Designing a minibinder against primosomal replication protein N

How does a small protein grip a surface where charged side chains sit among rings and exposed backbone? This site on primosomal replication protein N, formed mostly of strands and loops, poses that problem: its polar groups are comfortable in water, and a binder that covers them must offer something in exchange.

The target sequence is: MNRLQLTASVVEREPVRYTPAGVPIAGCTLQHRTEVVEAGIARQVELTLQAVAAGEASGKLESCPMGVETLFTGFLAKKHRNARTLVFHITALQDIGKD

The starting minibinder, 79 residues long, is: SDVLFSEEVVERAKELVRSLGIYDFEAFQETDYSDYGIIDYIDFISNEVIGGRTRRVYVFVFIRDGEIVGFKILIPPPR

Folding the sequences together gives this model.
Amino acid sequence: MNRLQLTASVVEREPVRYTPAGVPIAGCTLQHRTEVVEAGIARQVELTLQAVAAGEASGKLESCPMGVETLFTGFLAKKHRNARTLVFHITALQDIGKD
Amino acid sequence: SDVLFSEEVVERAKELVRSLGIYDFEAFQETDYSDYGIIDYIDFISNEVIGGRTRRVYVFVFIRDGEIVGFKILIPPPR
Repeated sequence: MNRLQLTASVVEREPVRYTPAGVPIAGCTLQHRTEVVEAGIARQVELTLQAVAAGEASGKLESCPMGVETLFTGFLAKKHRNARTLVFHITALQDIGKD
Repeated sequence: SDVLFSEEVVERAKELVRSLGIYDFEAFQETDYSDYGIIDYIDFISNEVIGGRTRRVYVFVFIRDGEIVGFKILIPPPR
């Protein structure tokens, strides 16, 4: 199981790229900020995360408004097979408060 | 850290791209997963004037075992 859900906002977009097969890839930087409880202690979490969306999801990510809190679902993978850097591969987006 | 290829093979890939007449580009090292296996490549992205219009041009240079094994050019329609 490799599934991540994250409430975040898009703070930067990259120019669209393509796989060699011609599948579009939208790239962005996500900003996440929350408070969590860890070992009984409240702590602030703030991070930025590189993210991509391919194929049908790329159009949805390109249409996601900047700075708007959104629920992203996807998986983590290395940037490439030798990288230390992780990239969040977005497969679904949901408006906050939907349902 | 995000280095996938030796400087030598990267420079040879740049020479290939320049031989196509492309001199101003960005380069990104990538791994692609396909029906035929894992493919490591460099994605070279440029803006070129073709038919009097600026087009984004993508050159994928495929690398296996430190050697260039092929390339592909993609010029998507204007947005």

Nothing here comes from a binding experiment; every structure and outcome is a prediction. Each candidate makes one or more swaps in the incumbent, the best binder so far, and is compared with it.

1. What happens when Thr31 goes to Asn and Phe60 to Val? Thr31 rests against target His80 and hydrogen-bonds to the backbone of target Arg81, while Phe60 covers target Tyr18, Thr19 and Pro20. The modelled interaction gets much weaker, and the binder cannot be placed reliably. Losing the broad ring is a plausible cause, though this candidate cannot separate the swaps.

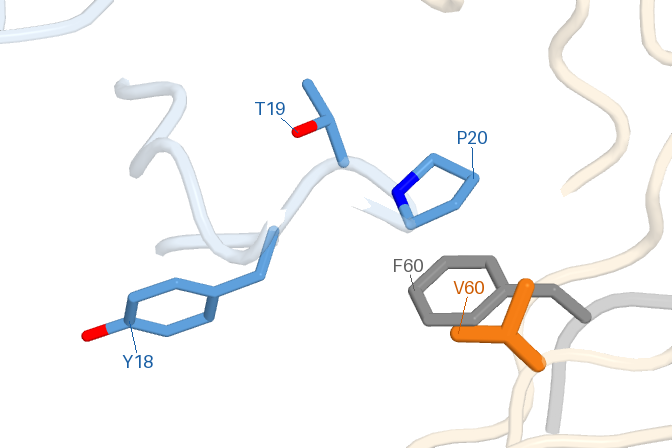
Phe60 to Val beside target Tyr18, Thr19 and Pro20, with the old side chain gray, the new one orange and the target's residues blue. The close-ups each come from a single predicted structure, whose polar contacts are dashed; the text goes by what most predictions agree on, which may be fewer bonds.

2. What about Asp2 to Tyr together with Phe60 to Val? Asp2 touches target Ala83 and hydrogen-bonds to target Thr85 and, through backbone, His80; Phe60 spans target Tyr18 to Pro20. The result is a far weaker modelled interaction, with no dependable arrangement of the chains. Suspicion falls on Val60, which the previous candidate shares.

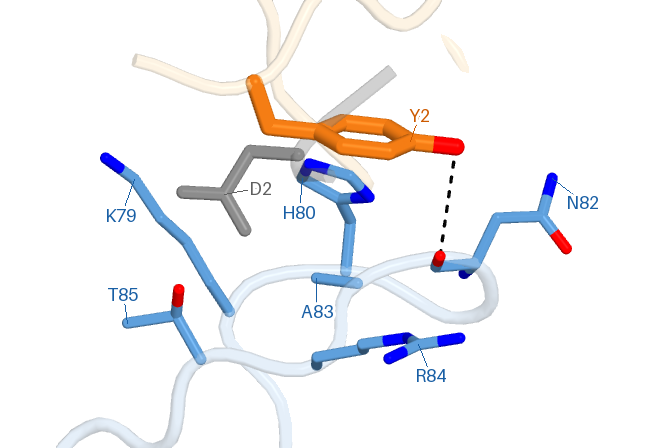
Asp2 to Tyr near target His80, Ala83 and Thr85.

3. How does the binder fare with Leu4 to Val and Phe62 to Asp? Leu4 lies against target His80 and Asn82, and Phe62 against target Pro20. The modelled interaction weakens sharply, leaving the binder's position uncertain. A carboxylate is probably a poor partner for proline's nonpolar ring, but the shorter Val4 may also contribute.

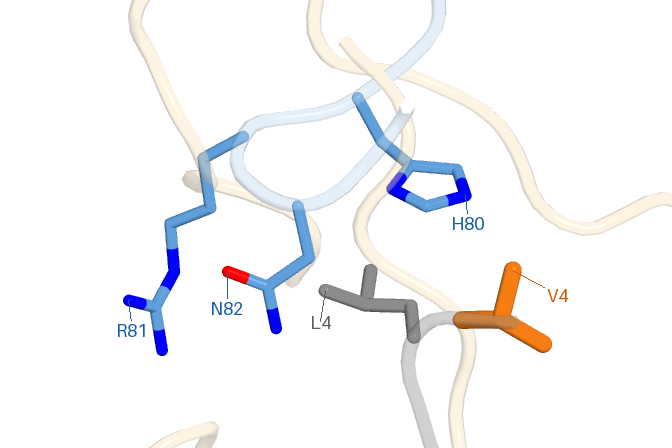
Leu4 to Val, laid onto the earlier design's pose, near target His80, Arg81 and Asn82.

4. What follows from Asp2 to Glu and Asp40 to Glu? Asp2 meets target His80, Ala83 and Thr85, while Asp40, on the second strand, nestles against target Arg81 in a salt bridge. The modelled interaction gets weaker. Glu2 touches only His80, and Glu40 keeps the bridge without the packing. Binder Leu4 loses target Asn82, and binder Thr31 its bond to the Arg81 backbone. Since charge is preserved, extra length seems responsible.

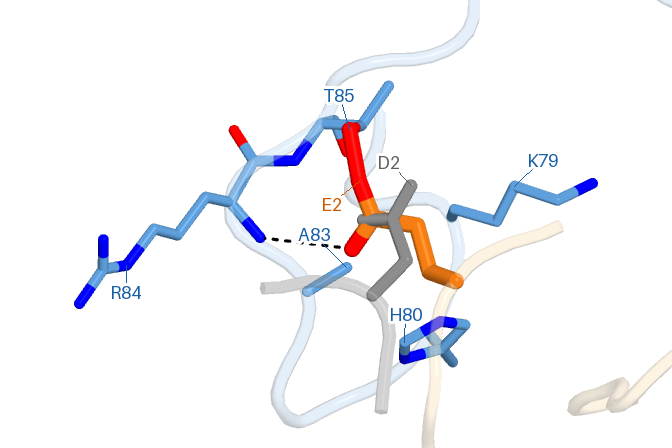
Asp2 to Glu near target His80, Ala83 and Thr85.

5. What does Tyr58 to Phe do? This third-strand tyrosine contacts target Tyr18 and hydrogen-bonds to the backbone of target Val16. The modelled interaction gets stronger, and the candidate becomes the incumbent. Phe58 lies against target Arg17 and Tyr18, while binder Arg56 now bonds to the Val16 backbone. The hydroxyl may be dispensable because a neighbour takes over its job while the ring gains contact.

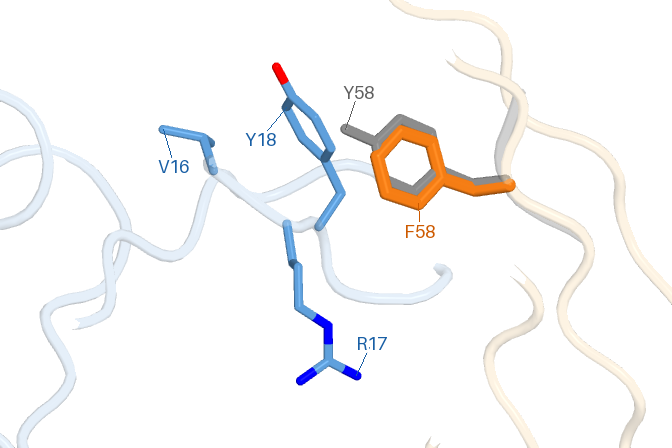
Tyr58 to Phe beside target Val16, Arg17 and Tyr18.

6. How do Tyr33 to Gln and Tyr41 to Trp play out? Tyr33 grazes target Arg81, and Tyr41 sits against target Pro20. Together they make the modelled interaction weaker. Trp41 still meets Pro20, but Gln33 has no lasting contact. Binder Thr31 trades its bond to the Arg81 backbone for one to the side chain, and binder Asp2 and Leu4 lose contacts with target Thr85 and Asn82. Either swap could be disturbing the fit along this loop.

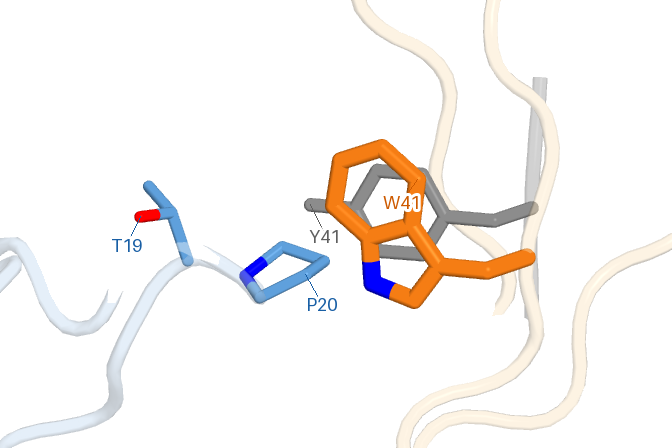
Tyr41 to Trp beside target Thr19 and Pro20.

7. What comes of Val3 to Ser? This loop valine only brushes target His80 and Asn82. A stronger modelled interaction results, and Ser3 joins Phe58 in the incumbent. Serine touches the same residues just as lightly, so the contacts do not explain the gain.

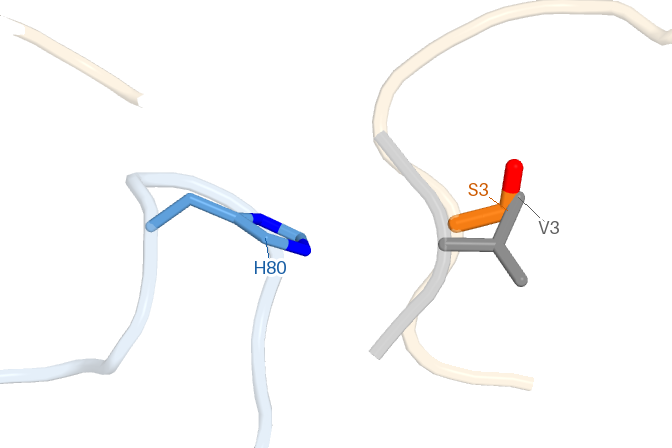
Val3 to Ser near target His80.

8. What is the effect of Asp40 to Asn? The aspartate lies against target Arg81 and pairs with its charge. The modelled interaction becomes much weaker. Asn40 hardly reaches Arg81, binder Thr31 loses its packing and backbone bond there, and binder Leu4 leaves target Asn82. Asparagine is nearly the same size but neutral, which suggests that the charge helps hold this whole region together.

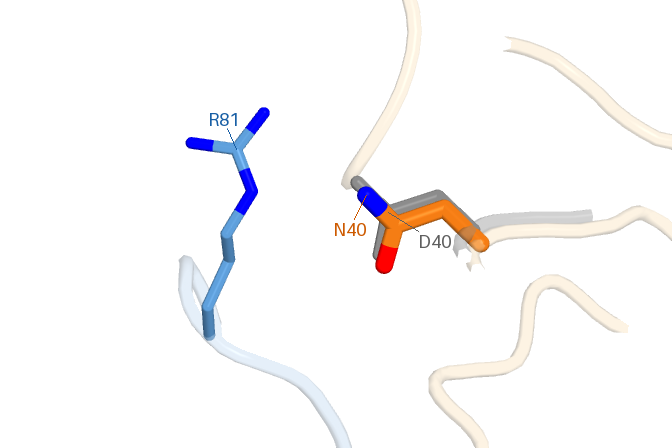
Asp40 to Asn beside target Arg81.

9. Where do Ile38 to Lys and Phe62 to Thr lead? Ile38 skims target Arg81, and Phe62 rests on target Pro20. The modelled interaction gets far weaker, and no trustworthy placement emerges. As with Asp62, losing the ring over Pro20 is a likely cause, although lysine might also repel Arg81.

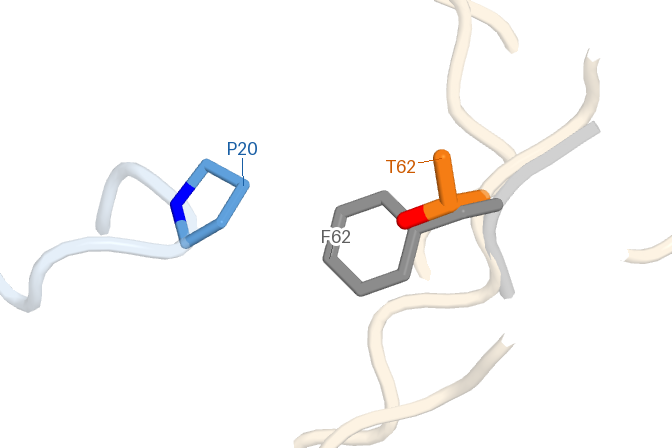
Phe62 to Thr, laid onto the earlier design's pose, beside target Pro20.

10. How does Asp40 to Ser compare with the incumbent? The swap replaces the side chain that touches and salt-bridges target Arg81. The modelled interaction is weaker. Ser40 makes no stable contact, binder Asp2 loses hydrogen bonds to target Arg84 and Thr85, and binder Thr31 parts from target His80. Lost charge again fits, though it does not explain why serine costs less than asparagine.

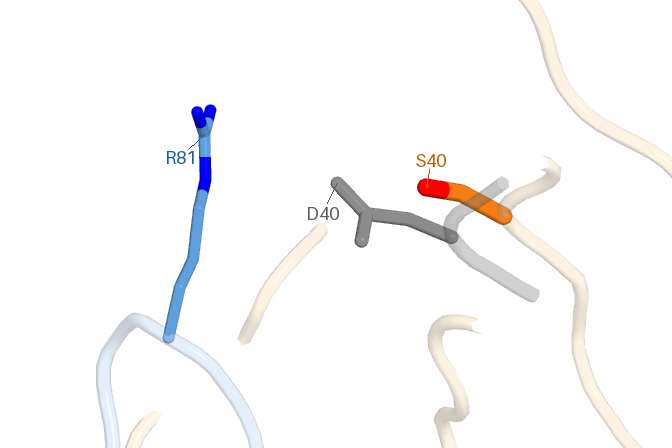
Asp40 to Ser beside target Arg81.

11. What happens with Asp35 to Lys and Phe71 to His? Neither the loop aspartate nor the fourth-strand phenylalanine touches the target consistently. The modelled interaction grows stronger, so both swaps enter the incumbent. The new residues also stay clear of the target, and binder Asp2 loses its bond to target Thr85. The contacts offer no explanation, and neither swap can be credited alone.

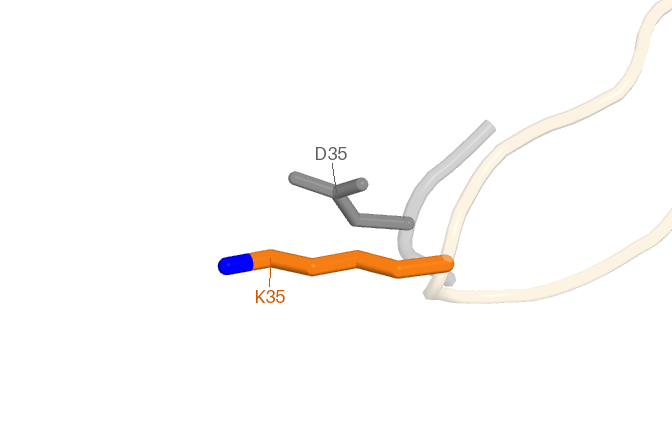
Asp35 to Lys, with no target residue close enough to be drawn.

12. What does Ile38 to Val bring? On the second strand, Ile38 makes only glancing contact with target Arg81. The modelled interaction is about the same, and the incumbent stays. Val38 has no persistent contact, suggesting that the light touch contributes little.

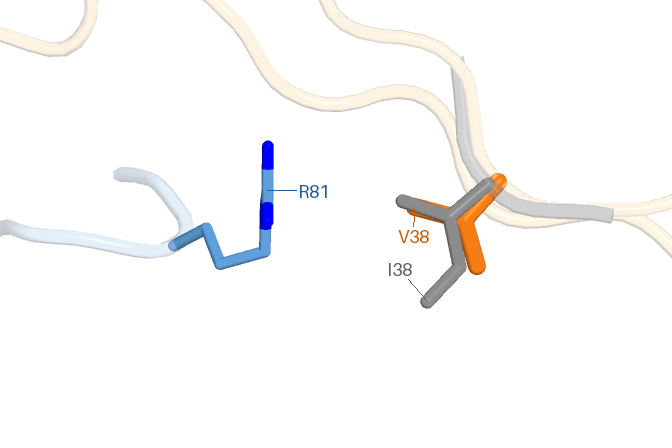
Ile38 to Val near target Arg81.

13. What does Phe60 to Val do by itself? The third-strand ring lies across target Tyr18, Thr19 and Pro20. The modelled interaction gets much weaker, with no credible position for the binder. This swap alone is therefore enough for a loss like those of candidates 1 and 2, probably because valine is too short to cover that stretch.

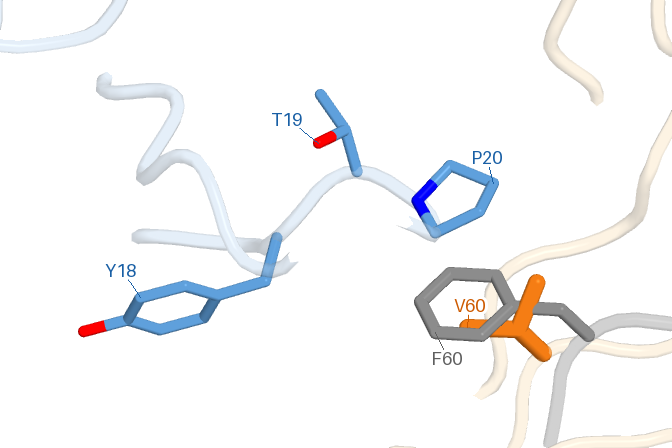
Phe60 to Val beside target Tyr18, Thr19 and Pro20.

14. How about Tyr33 to Gly with Asp40 to Ala? Both residues meet target Arg81, Tyr33 faintly and Asp40 through packing and a salt bridge. A much weaker modelled interaction follows. Neither replacement holds a target contact, and binder Thr31 loses its bond to the Arg81 backbone. The missing carboxylate fits earlier results, and glycine may also loosen the first strand.

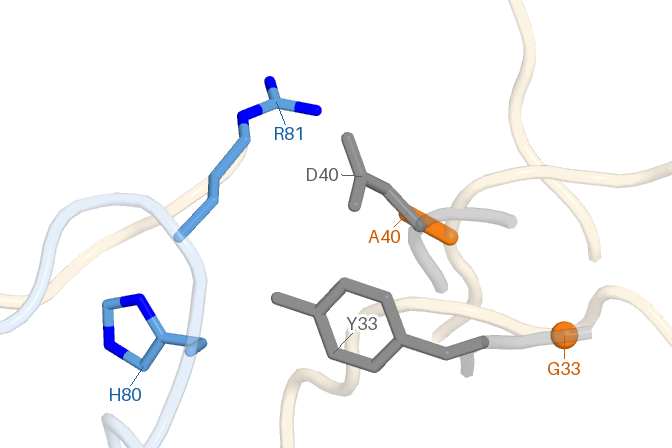
Asp40 to Ala and Tyr33 to Gly near target His80 and Arg81.

15. What results from Asp32 to Glu? In the incumbent, Asp32 just brushes target Thr19 and Pro20. The modelled interaction is essentially unchanged, and the swap is not kept. Glu32 grazes only Pro20, so this peripheral position seems to accept either acid.

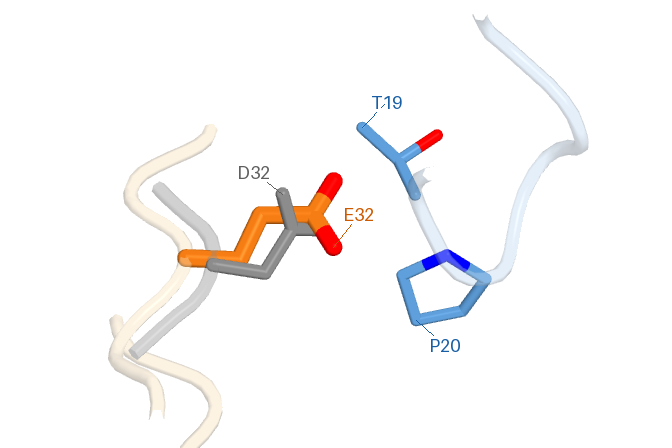
Asp32 to Glu near target Thr19 and Pro20.

16. How do Phe58 to Leu and Pro76 to Ser affect the binder? Phe58 contacts target Arg17 and Tyr18, and Pro76 also leans on Tyr18. The modelled interaction weakens greatly. Both replacements keep those partners, and binder Asp2 regains its bond to target Thr85, but binder Leu74 leaves Tyr18 and binder Arg79 loses its salt bridge to target Glu62. Proline's rigidity may position the binder's tail, though the lost aromatic ring could matter too.

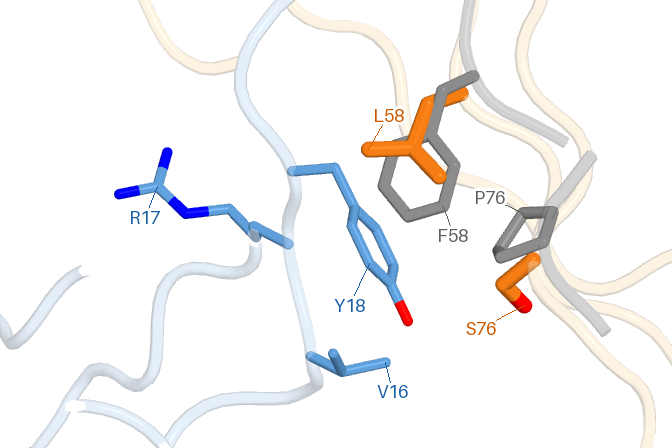
Phe58 to Leu and Pro76 to Ser near target Val16, Arg17 and Tyr18.

17. What happens with Phe28 to Ala? This first-strand ring lies against target Arg17. The modelled interaction gets weaker. Ala28 falls out of contact, binder Glu30 loses its salt bridge to Arg17, and binder Leu4 and Thr31 slip off target Asn82 and His80. New contacts, from binder Gln29 to Arg17 and binder Asp32 to target His80 and Arg81, do not compensate. The ring likely steadies Arg17 for pairing with Glu30.

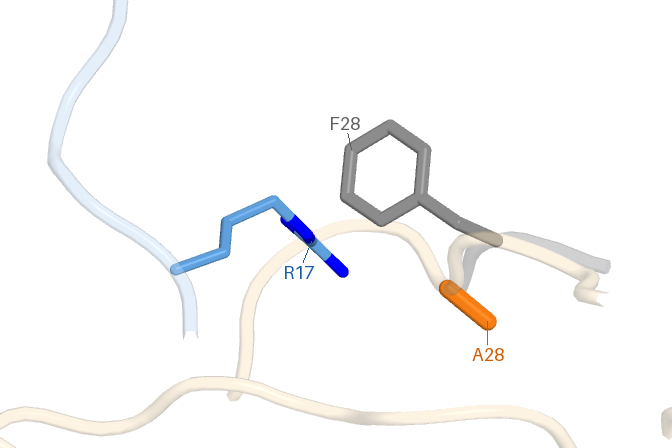
Phe28 to Ala beside target Arg17.

The best design overall is candidate 11, carrying Val3 to Ser, Asp35 to Lys, Tyr58 to Phe and Phe71 to His. Its modelled interaction is much stronger than the starting design's, and its interface is predicted with confidence.

Its sequence is: SDSLFSEEVVERAKELVRSLGIYDFEAFQETDYSKYGIIDYIDFISNEVIGGRTRRVFVFVFIRDGEIVGHKILIPPPR

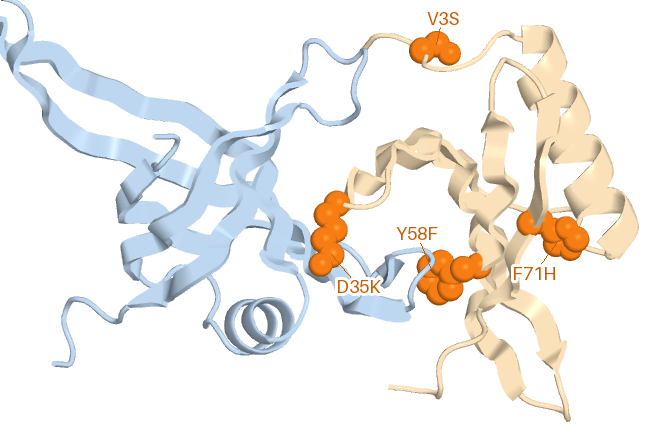
The whole final complex, with the target pale blue, the binder pale orange and the side chains that differ from the start as orange spheres.

What, then, does this target want from a binder? The predictions favor broad nonpolar cover over target Tyr18 to Pro20, supplied by binder Phe58, Phe60 and Phe62 and bordered by Tyr41, Leu74 and Pro76. The case for a large ring is clearest at position 60, while at 58 phenylalanine does better than tyrosine.

They also favor close partners for the target's arginines. Target Arg81 is best served by the short acid Asp40, with binder Thr31 bonding to its backbone. Target Arg17 takes the ring of binder Phe28 and the acids Glu30 and Asp43. At the edges, binder Asp2 and Leu4 meet the target's His80 loop, binder Arg56 bonds to target Val16, and binder Arg79 pairs with target Glu62. Ser3 and the Lys35 and His71 pair are favored in the binder for reasons the contacts do not reveal.

The predictions argue against shrinking Phe28 or Phe60 and against neutralizing Asp40. With less certainty, because those swaps come in pairs, they also discourage small polar residues at binder positions 62 and 76.